The target was ribonuclease H, from a viral metagenome.

Target sequence: MTQTIYTDGSSIPNPGPGGWAFCALTDSSDNSPYEWHVSGGEPHSTNNRMELTAVIEALNFFPNKKKFHIYSDSQYVIKCATGEYTRKKNTDLWKKYEISSHGKKIKWTWVKGHSNDKYNEIVDVLAKKETKTKK

Starting minibinder sequence: MSEEERRELEEFVAFMRKAERVRELLKEVAPGLATVEVVFRGGMPRRIIITVKLEEETPNLPALVESL

Predicted complex (target, then binder):
């Protein structure tokens, strides 16, 4: 079973108050009716840190699931996760990512930001809302 | 009650028990703000949307989610 995830993160201003969010959708073959919208934040962060935090939180939300399909509009997260970019910054979070993703197979799909994708818009709204509550 | 009406009632009750399980879970692990939305189509429930805000690590939440 592959867990479908949409993620987003924002810091407004950047750097500054940060928010992250993910949506976890059900696979139609799973017949589960549950859809999760999860968010959180930090008082001081960056866009890239919040984007990566959303992924880490999603992986930790399902510790026993082994296959994930993650949609993100962050080229930074996707390319650093796949090895296309060197992980020079945020090494504390990349260490957490390695722990959370250990033994898991992750497929990535890039989503153009501010497209008409329903779930990418939902996570964008949730992440931005969290930045307002962390002042 | 017709046989079809009885089947629909049984399906409705079975679905709503899944929403009740979420309610019990949230009482244990999300004492802050959370919402549960049941999406209806054609008068029958089809999806349960759970929205939660994480303030700190919420112990046991992943295990409880997996028990659903």
């Amino acid at each position: 079973m592959t867990q479908t995830i949409y993620t987003d993160g924002s810091s407004i201003p950047n750097p500054g108050p940060g928010g992250w969010a993910f949506c976890a959708l059900t696979d139609s073959s799973d017949n589960s009716p549950y859809e999760w919208h999860v968010s959180g934040g930090e008082p001081h962060s960056t866009n890239n840190r919040m984007e990566l935090t959303a992924v880490i939180e999603a992986l930790n939300f399902f510790p026993n699931k082994k296959k994930f399909h993650i949609y993100s509009d962050s080229q930074y997260v996707i390319k650093c996760a796949t090895g296309e970019y060197t992980r020079k910054k945020n090494t504390d979070l990349w260490k957490k990512y390695e722990i959370s993703s250990h033994g898991k197979k992750i497929k990535w799909t890039w989503v153009k930001g501010h497209s008409n994708d329903k779930y990418n818009e939902i996570v964008d709204v949730l992440a931005k809302k969290e930045t307002k509550t962390k002042k | 009650m017709s046989e079809e009406e009885r089947r629909e009632l049984e399906e409705f009750v079975a679905f709503m028990r899944k929403a009740e399980r979420v309610r019990e879970l949230l009482k244990e692990v999300a004492p802050g703000l959370a919402t549960v939305e049941v999406v209806f189509r054609g008068g029958m429930p089809r999806r349960i949307i759970i929205t939660v805000k994480l303030e700190e690590e919420t112990p046991n939440l992943p295990a409880l989610v997996e028990s659903l």

Every structure and binding effect described here was predicted by computation, and none was measured.

The first step made two substitutions in a binder loop, L54→K and E57→P. L54 had rested against target W20 and V38, with a backbone hydrogen bond to S39, while binder E57 had no lasting contact. Tighter binding was computed for the pair, and this design became the parent, the best so far and the basis for further changes. K54 kept target W20 and S39 and exchanged V38 for a salt bridge with the target's own E57. Lysine may suit this site because its hydrocarbon stem can lie against tryptophan while its tip reaches a carboxylate, although the proline could also have helped by stiffening the loop.

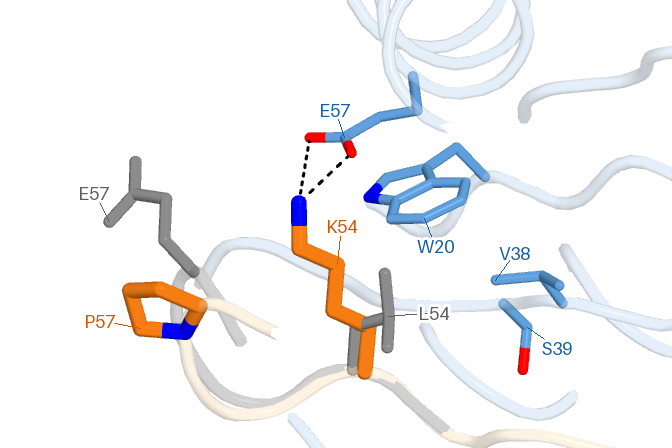
L54→K and E57→P near target W20, V38, S39 and E57, with old side chains gray, new ones orange and target residues blue. Throughout, dashed lines are the polar contacts of just the one model drawn; the text follows the consensus of the predictions, so the two can differ.

Step 2, P62→K, replaced a proline in the binder's second helix that lay against target W36, F61 and F62. The mutant was expected to bind far less avidly than the parent. The lysine only grazed target F61 and P63, and binder L61 lost target W36. A long, charged side chain was probably a poor match for this aromatic patch.

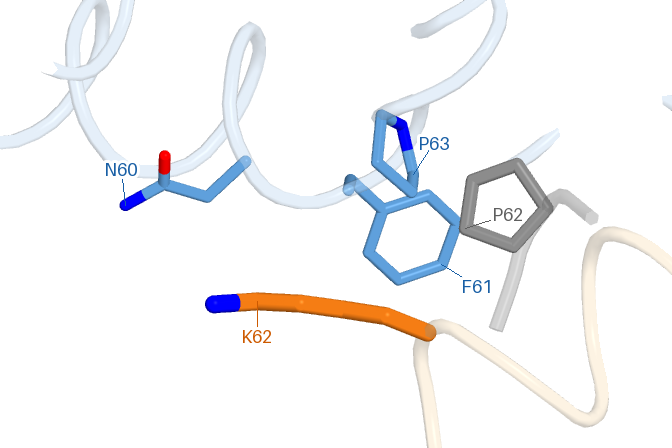
P62→K near target N60, F61 and P63, with the parent overlaid on the new pose.

Step 3, I49→Y, altered a residue of the binder's second strand that touched target E35 and H37. In its presence, predicted binding appeared greatly diminished. The tyrosine retained only target E35, and binder R47 stopped packing against that glutamate. The ring may have been too bulky for the site.

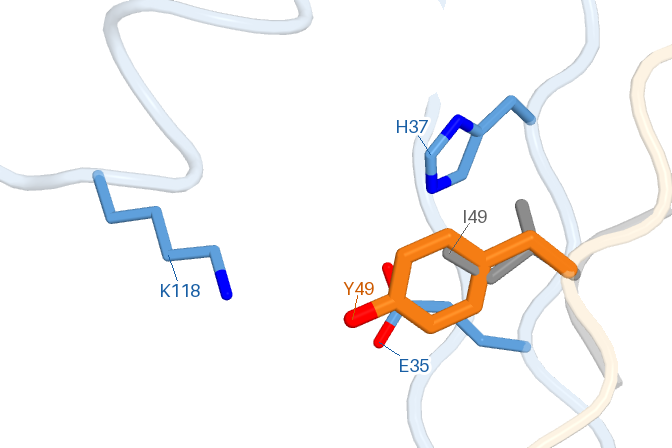
I49→Y beside target E35, H37 and K118.

Step 4 returned to the binder proline facing target W36, F61 and F62, with P62→Q. According to the modelling, this severely compromised binding. The binder shifted, and the glutamine met target P63 in place of the aromatic rings. Two flexible, polar replacements had now fared alike, suggesting that the patch preferred proline's compact, nonpolar ring.

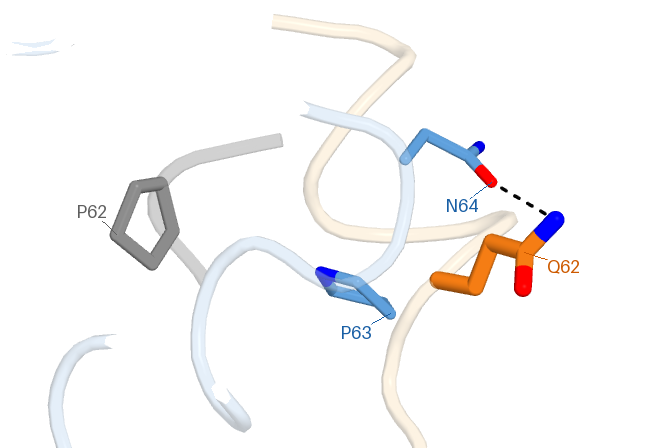
P62→Q near target P63 and N64, with the parent overlaid on the new pose.

Step 5 introduced I50→W in the second strand, where isoleucine leaned on target W36 and shared backbone hydrogen bonds with target E35 and H37. The substitution was predicted to be a large setback. Tryptophan preserved all of these contacts, but binder N60, P62 and E66 lost target P63, W36 and S32, respectively. Accommodating the larger ring perhaps disturbed the seating of the second helix.

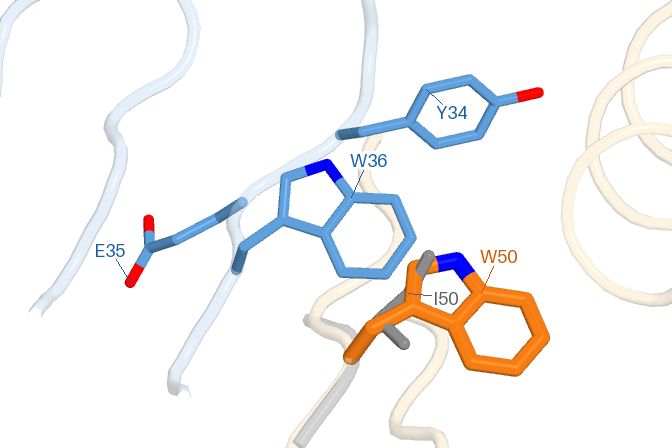
I50→W beside target Y34, E35 and W36.

In step 6, N60→G removed a binder loop side chain that lay against target P63. Weaker binding was computed for this change. Glycine made no persistent contact, and nearby binder L61 and P62 both lost target W36. The missing side chain, or glycine's greater backbone freedom, may have loosened the entry to the second helix.

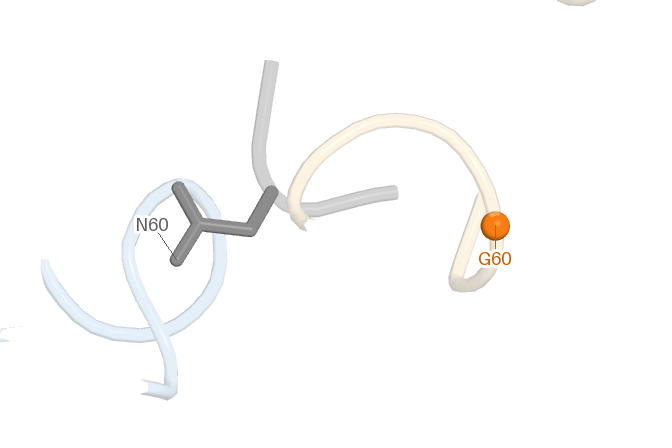
N60→G with the parent overlaid on the new pose and no target residue near enough to draw.

Step 7 combined F15→I in the first helix with K54→V. F15 had touched target P33, and K54 had engaged target W20, S39 and E57. The double mutant was expected to bind less avidly than the parent. I15 still reached target P33, and V54 held target W20 and S39 but could not form the salt bridge. That loss was a plausible cause, though neither substitution was tested alone.

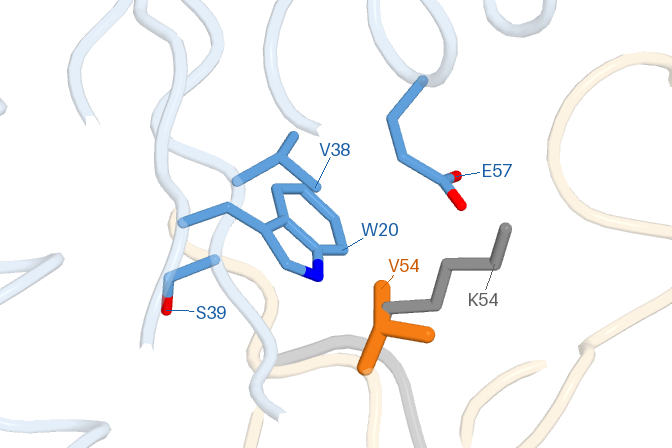
K54→V among target W20, V38, S39 and E57.

Step 8, R41→E, reversed a charge on the binder's first strand, at a position with no stable target contact. With it, predicted binding appeared enhanced, and the variant became the parent. The glutamate made no stable contact either, while binder K18 and R47 ceased packing against target Y34 and E35, respectively. The contacts did not explain the gain; a longer-range electrostatic effect was one possibility.

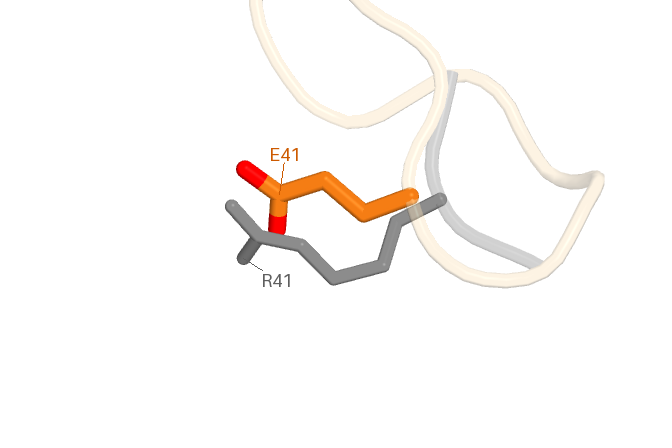
R41→E, with no target residue close enough to show.

Step 9 paired F15→I with L61→I. F15 had rested on target P33, and L61, in the second helix, had spanned target W36 and F61. In the calculations, the pair appeared to compromise binding badly. I15 kept its proline contact, but I61 lost target F61, and binder N60 parted from target P63. Branching closer to the backbone may have cost position 61 its reach, although position 15 could have shared the blame.

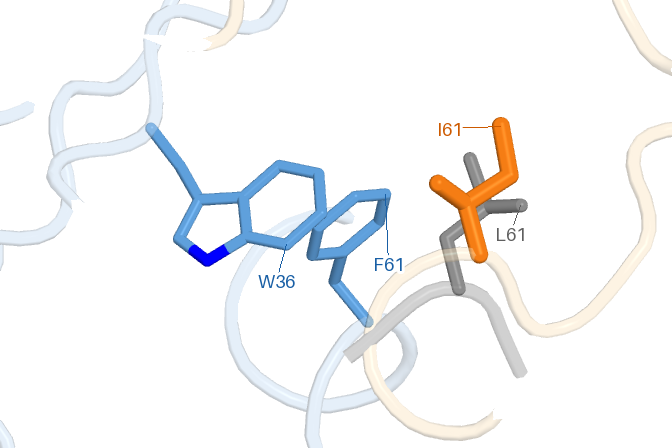
L61→I beside target W36 and F61.

Step 10 brought together R46→Y in the second strand and N60→H. Binder R46 had only brushed target P33, whereas binder N60 sat against target P63. The combination was predicted to be a major setback. No reliable binding pose emerged, so new contacts could not be described, and this step alone could not assign the damage to either change.

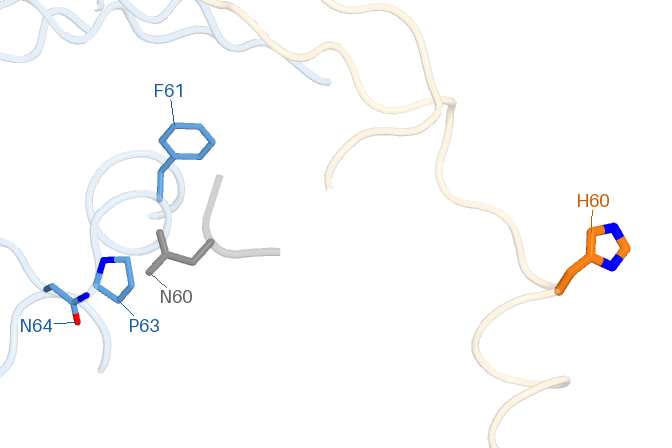
N60→H placed on the parent's pose, near target F61, P63 and N64.

Step 11 joined R46→K, at that glancing contact with target P33, to I50→W, over target W36. Much weaker binding was computed for the pair. K46 remained marginal, while W50 kept its backbone bonds and added target Y34, and binder V52 lost target V38. Since I50→W had been costly alone, its bulk was the likelier cause, despite the added contact.

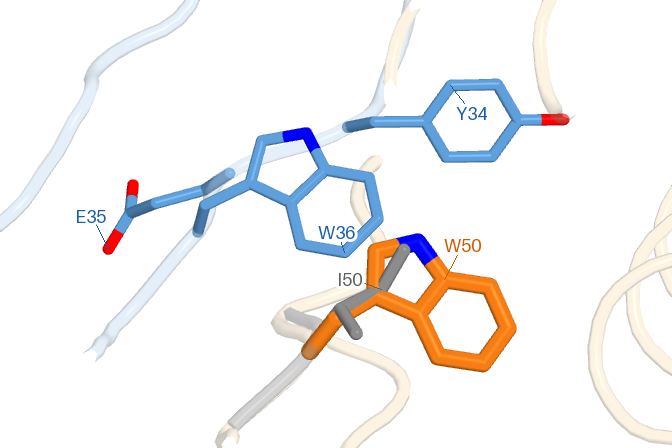
I50→W with target Y34, E35 and W36.

Step 12, K53→S, shortened a second-strand residue that lay against target E130 and near the like charge of target K134. The mutant was expected to bind less avidly than the parent. Serine hydrogen-bonded to target E130, but neighbouring binder V52 lost its packing with target W36 and V38. This loss of nonpolar contact may have outweighed any relief of charge repulsion.

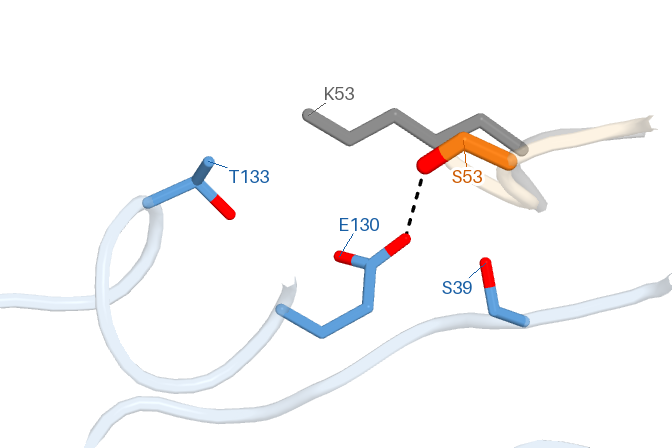
K53→S near target S39, E130 and T133.

Step 13 made I48→V and V65→K. I48 had touched target Y34 and paired its backbone with target P33 and E35, while V65, in the second helix, had covered target Y34 and W36. With both changes present, modelled binding appeared sharply diminished. V48 retained the same contacts, but K65 found no steady partner and the binder shifted, with its L61 and P62 leaving target W36. Placing a charge against the aromatic surface seemed the more probable fault.

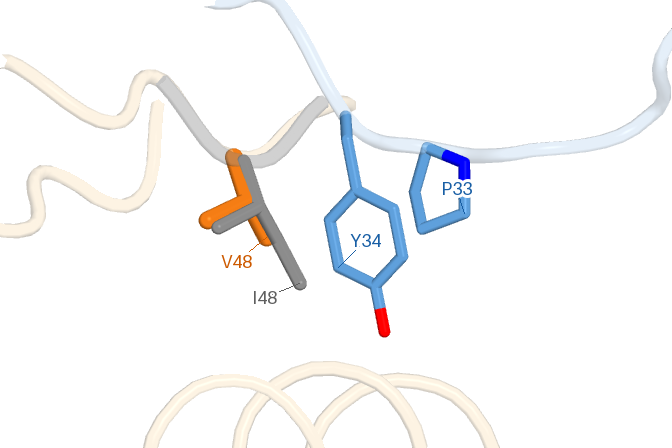
I48→V beside target P33 and Y34.

Step 14 introduced E28→R in the first helix and T58→L in a loop, neither position having any sustained target contact. According to the modelling, the pair boosted binding, and both were carried into the new parent. Neither new side chain engaged the target, and the only contact gained was packing of binder K54 against target E57, also seen in step 1. The benefit was presumably indirect and could not be credited to either substitution.

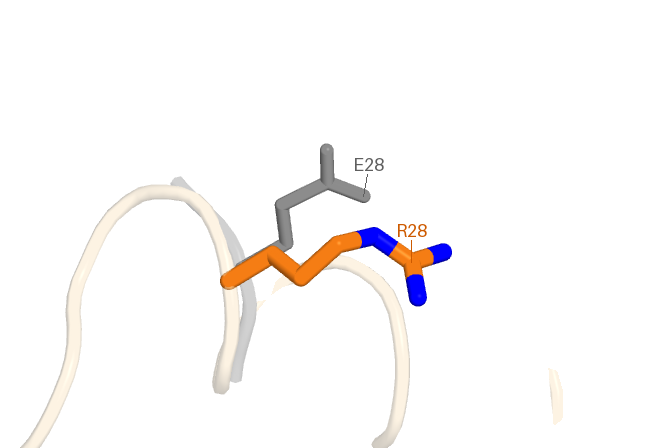
E28→R, with no target residue within drawing range.

Step 15 combined T51→A, at a strand residue touching target H37, with K54→L, at the lysine that met target W20, S39 and E57. The prediction was a severe setback, and the binder could not be placed with confidence. Leucine could not have made the salt bridge, yet the starting design had docked with L54, so trimming T51 may also have mattered.

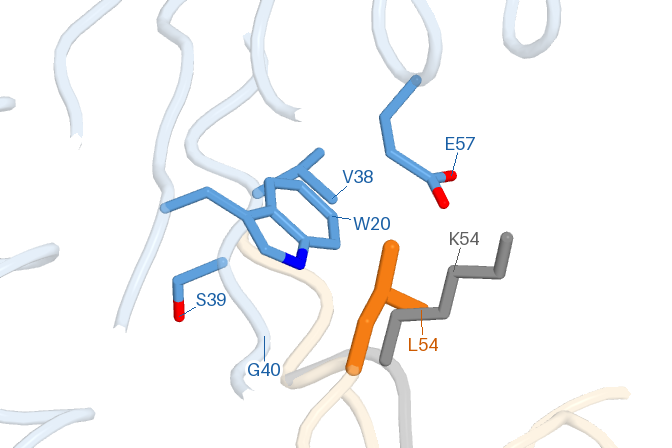
K54→L placed on the parent's pose, among target W20, V38, S39, G40 and E57.

Step 16 coupled R46→Y with I49→S. R46 had skimmed target P33, and I49 had lain across target E35 and H37. Essentially unaltered binding was computed, and the parent was retained. Both new residues touched the same partners only lightly, while binder R47 regained packing with target E35. Unless the two effects cancelled, position 49 tolerated shrinking better than enlargement. The tolerance of Y46 also cast suspicion on N60→H in step 10.

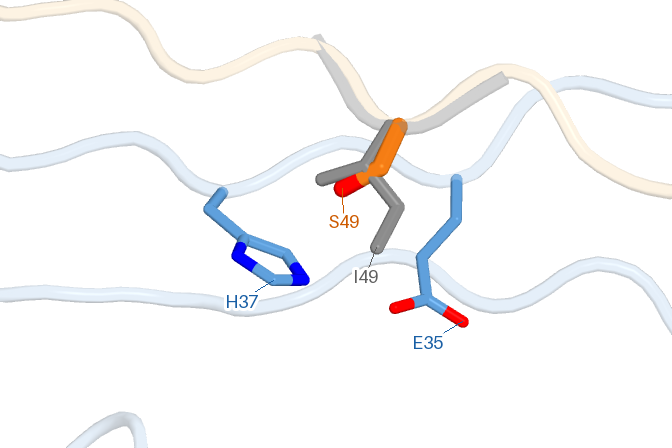
I49→S beside target E35 and H37.

Step 17 made I48→A, where the binder's strand met target Y34, and E55→N, where its loop lightly touched target K134. This mutant was expected to bind less avidly than the parent. A48 kept its backbone bonds and still reached target Y34, and N55 hydrogen-bonded to target K134, but binder E66 lost target S32 and Y34. Alanine probably covered the tyrosine less well, though the loss of negative charge near target K134 could also have counted.

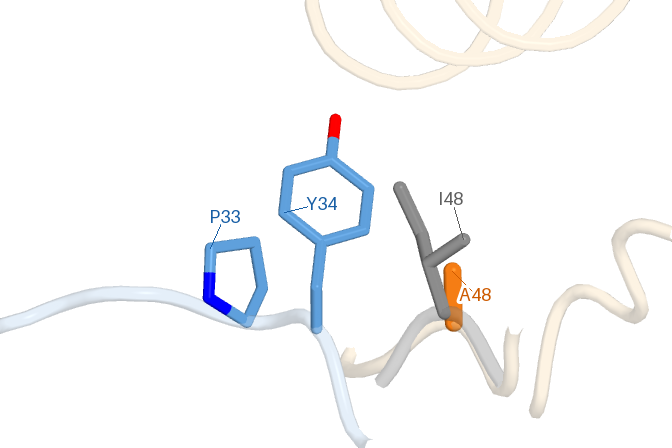
I48→A beside target P33 and Y34.

Step 18 paired F15→A with I50→L, changing side chains that had rested on target P33 and W36, respectively. In their presence, predicted binding appeared diminished. A15 no longer held the target, and L50 kept the old contacts and added target Y34, while binder V52 lost target V38. Either uncovering the proline or reshaping position 50 could have been responsible.

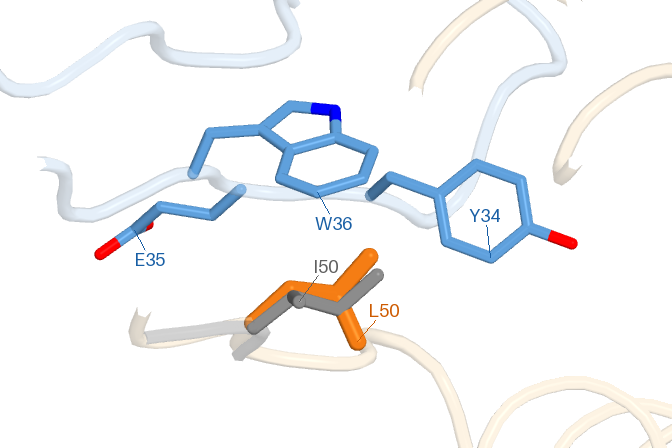
I50→L beside target Y34, E35 and W36.

The best design overall was the parent established in step 14, carrying E28→R, R41→E, L54→K, E57→P and T58→L. It was predicted to bind far better than the starting design, with a confidently modelled interface.

Final sequence: MSEEERRELEEFVAFMRKAERVRELLKRVAPGLATVEVVFEGGMPRRIIITVKKEEPLPNLPALVESL

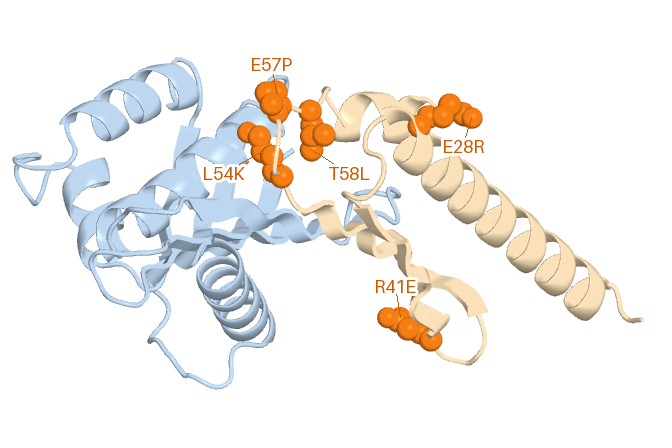
The final complex, with the target pale blue, the binder pale orange and side chains that differ from the start as orange spheres.

For this target, the predictions favored a binder strand whose residues 48, 50 and 52, followed by loop residue 54, paired through the backbone with target P33, E35, H37 and S39. Medium-sized aliphatic side chains, binder I48, I50 and V52, covered target Y34, W36 and V38. Lysine was preferred at binder position 54, where it could meet both target W20 and E57, and it was favored over serine at 53.

The target's aromatic surface of Y34, W36, F61 and F62 was best served by nonpolar L61, P62 and V65 on the binder's second helix, with binder N60 against target P63. Keeping binder F15 on target P33 and binder T51 on target H37 also seemed prudent, although neither was varied alone. The predictions disfavored large aromatic rings at binder positions 49 and 50, glycine at 60, and long polar or charged side chains at 62 and probably 65. They favored leaving this closely fitted core intact, with further gains coming from binder positions outside the contact surface.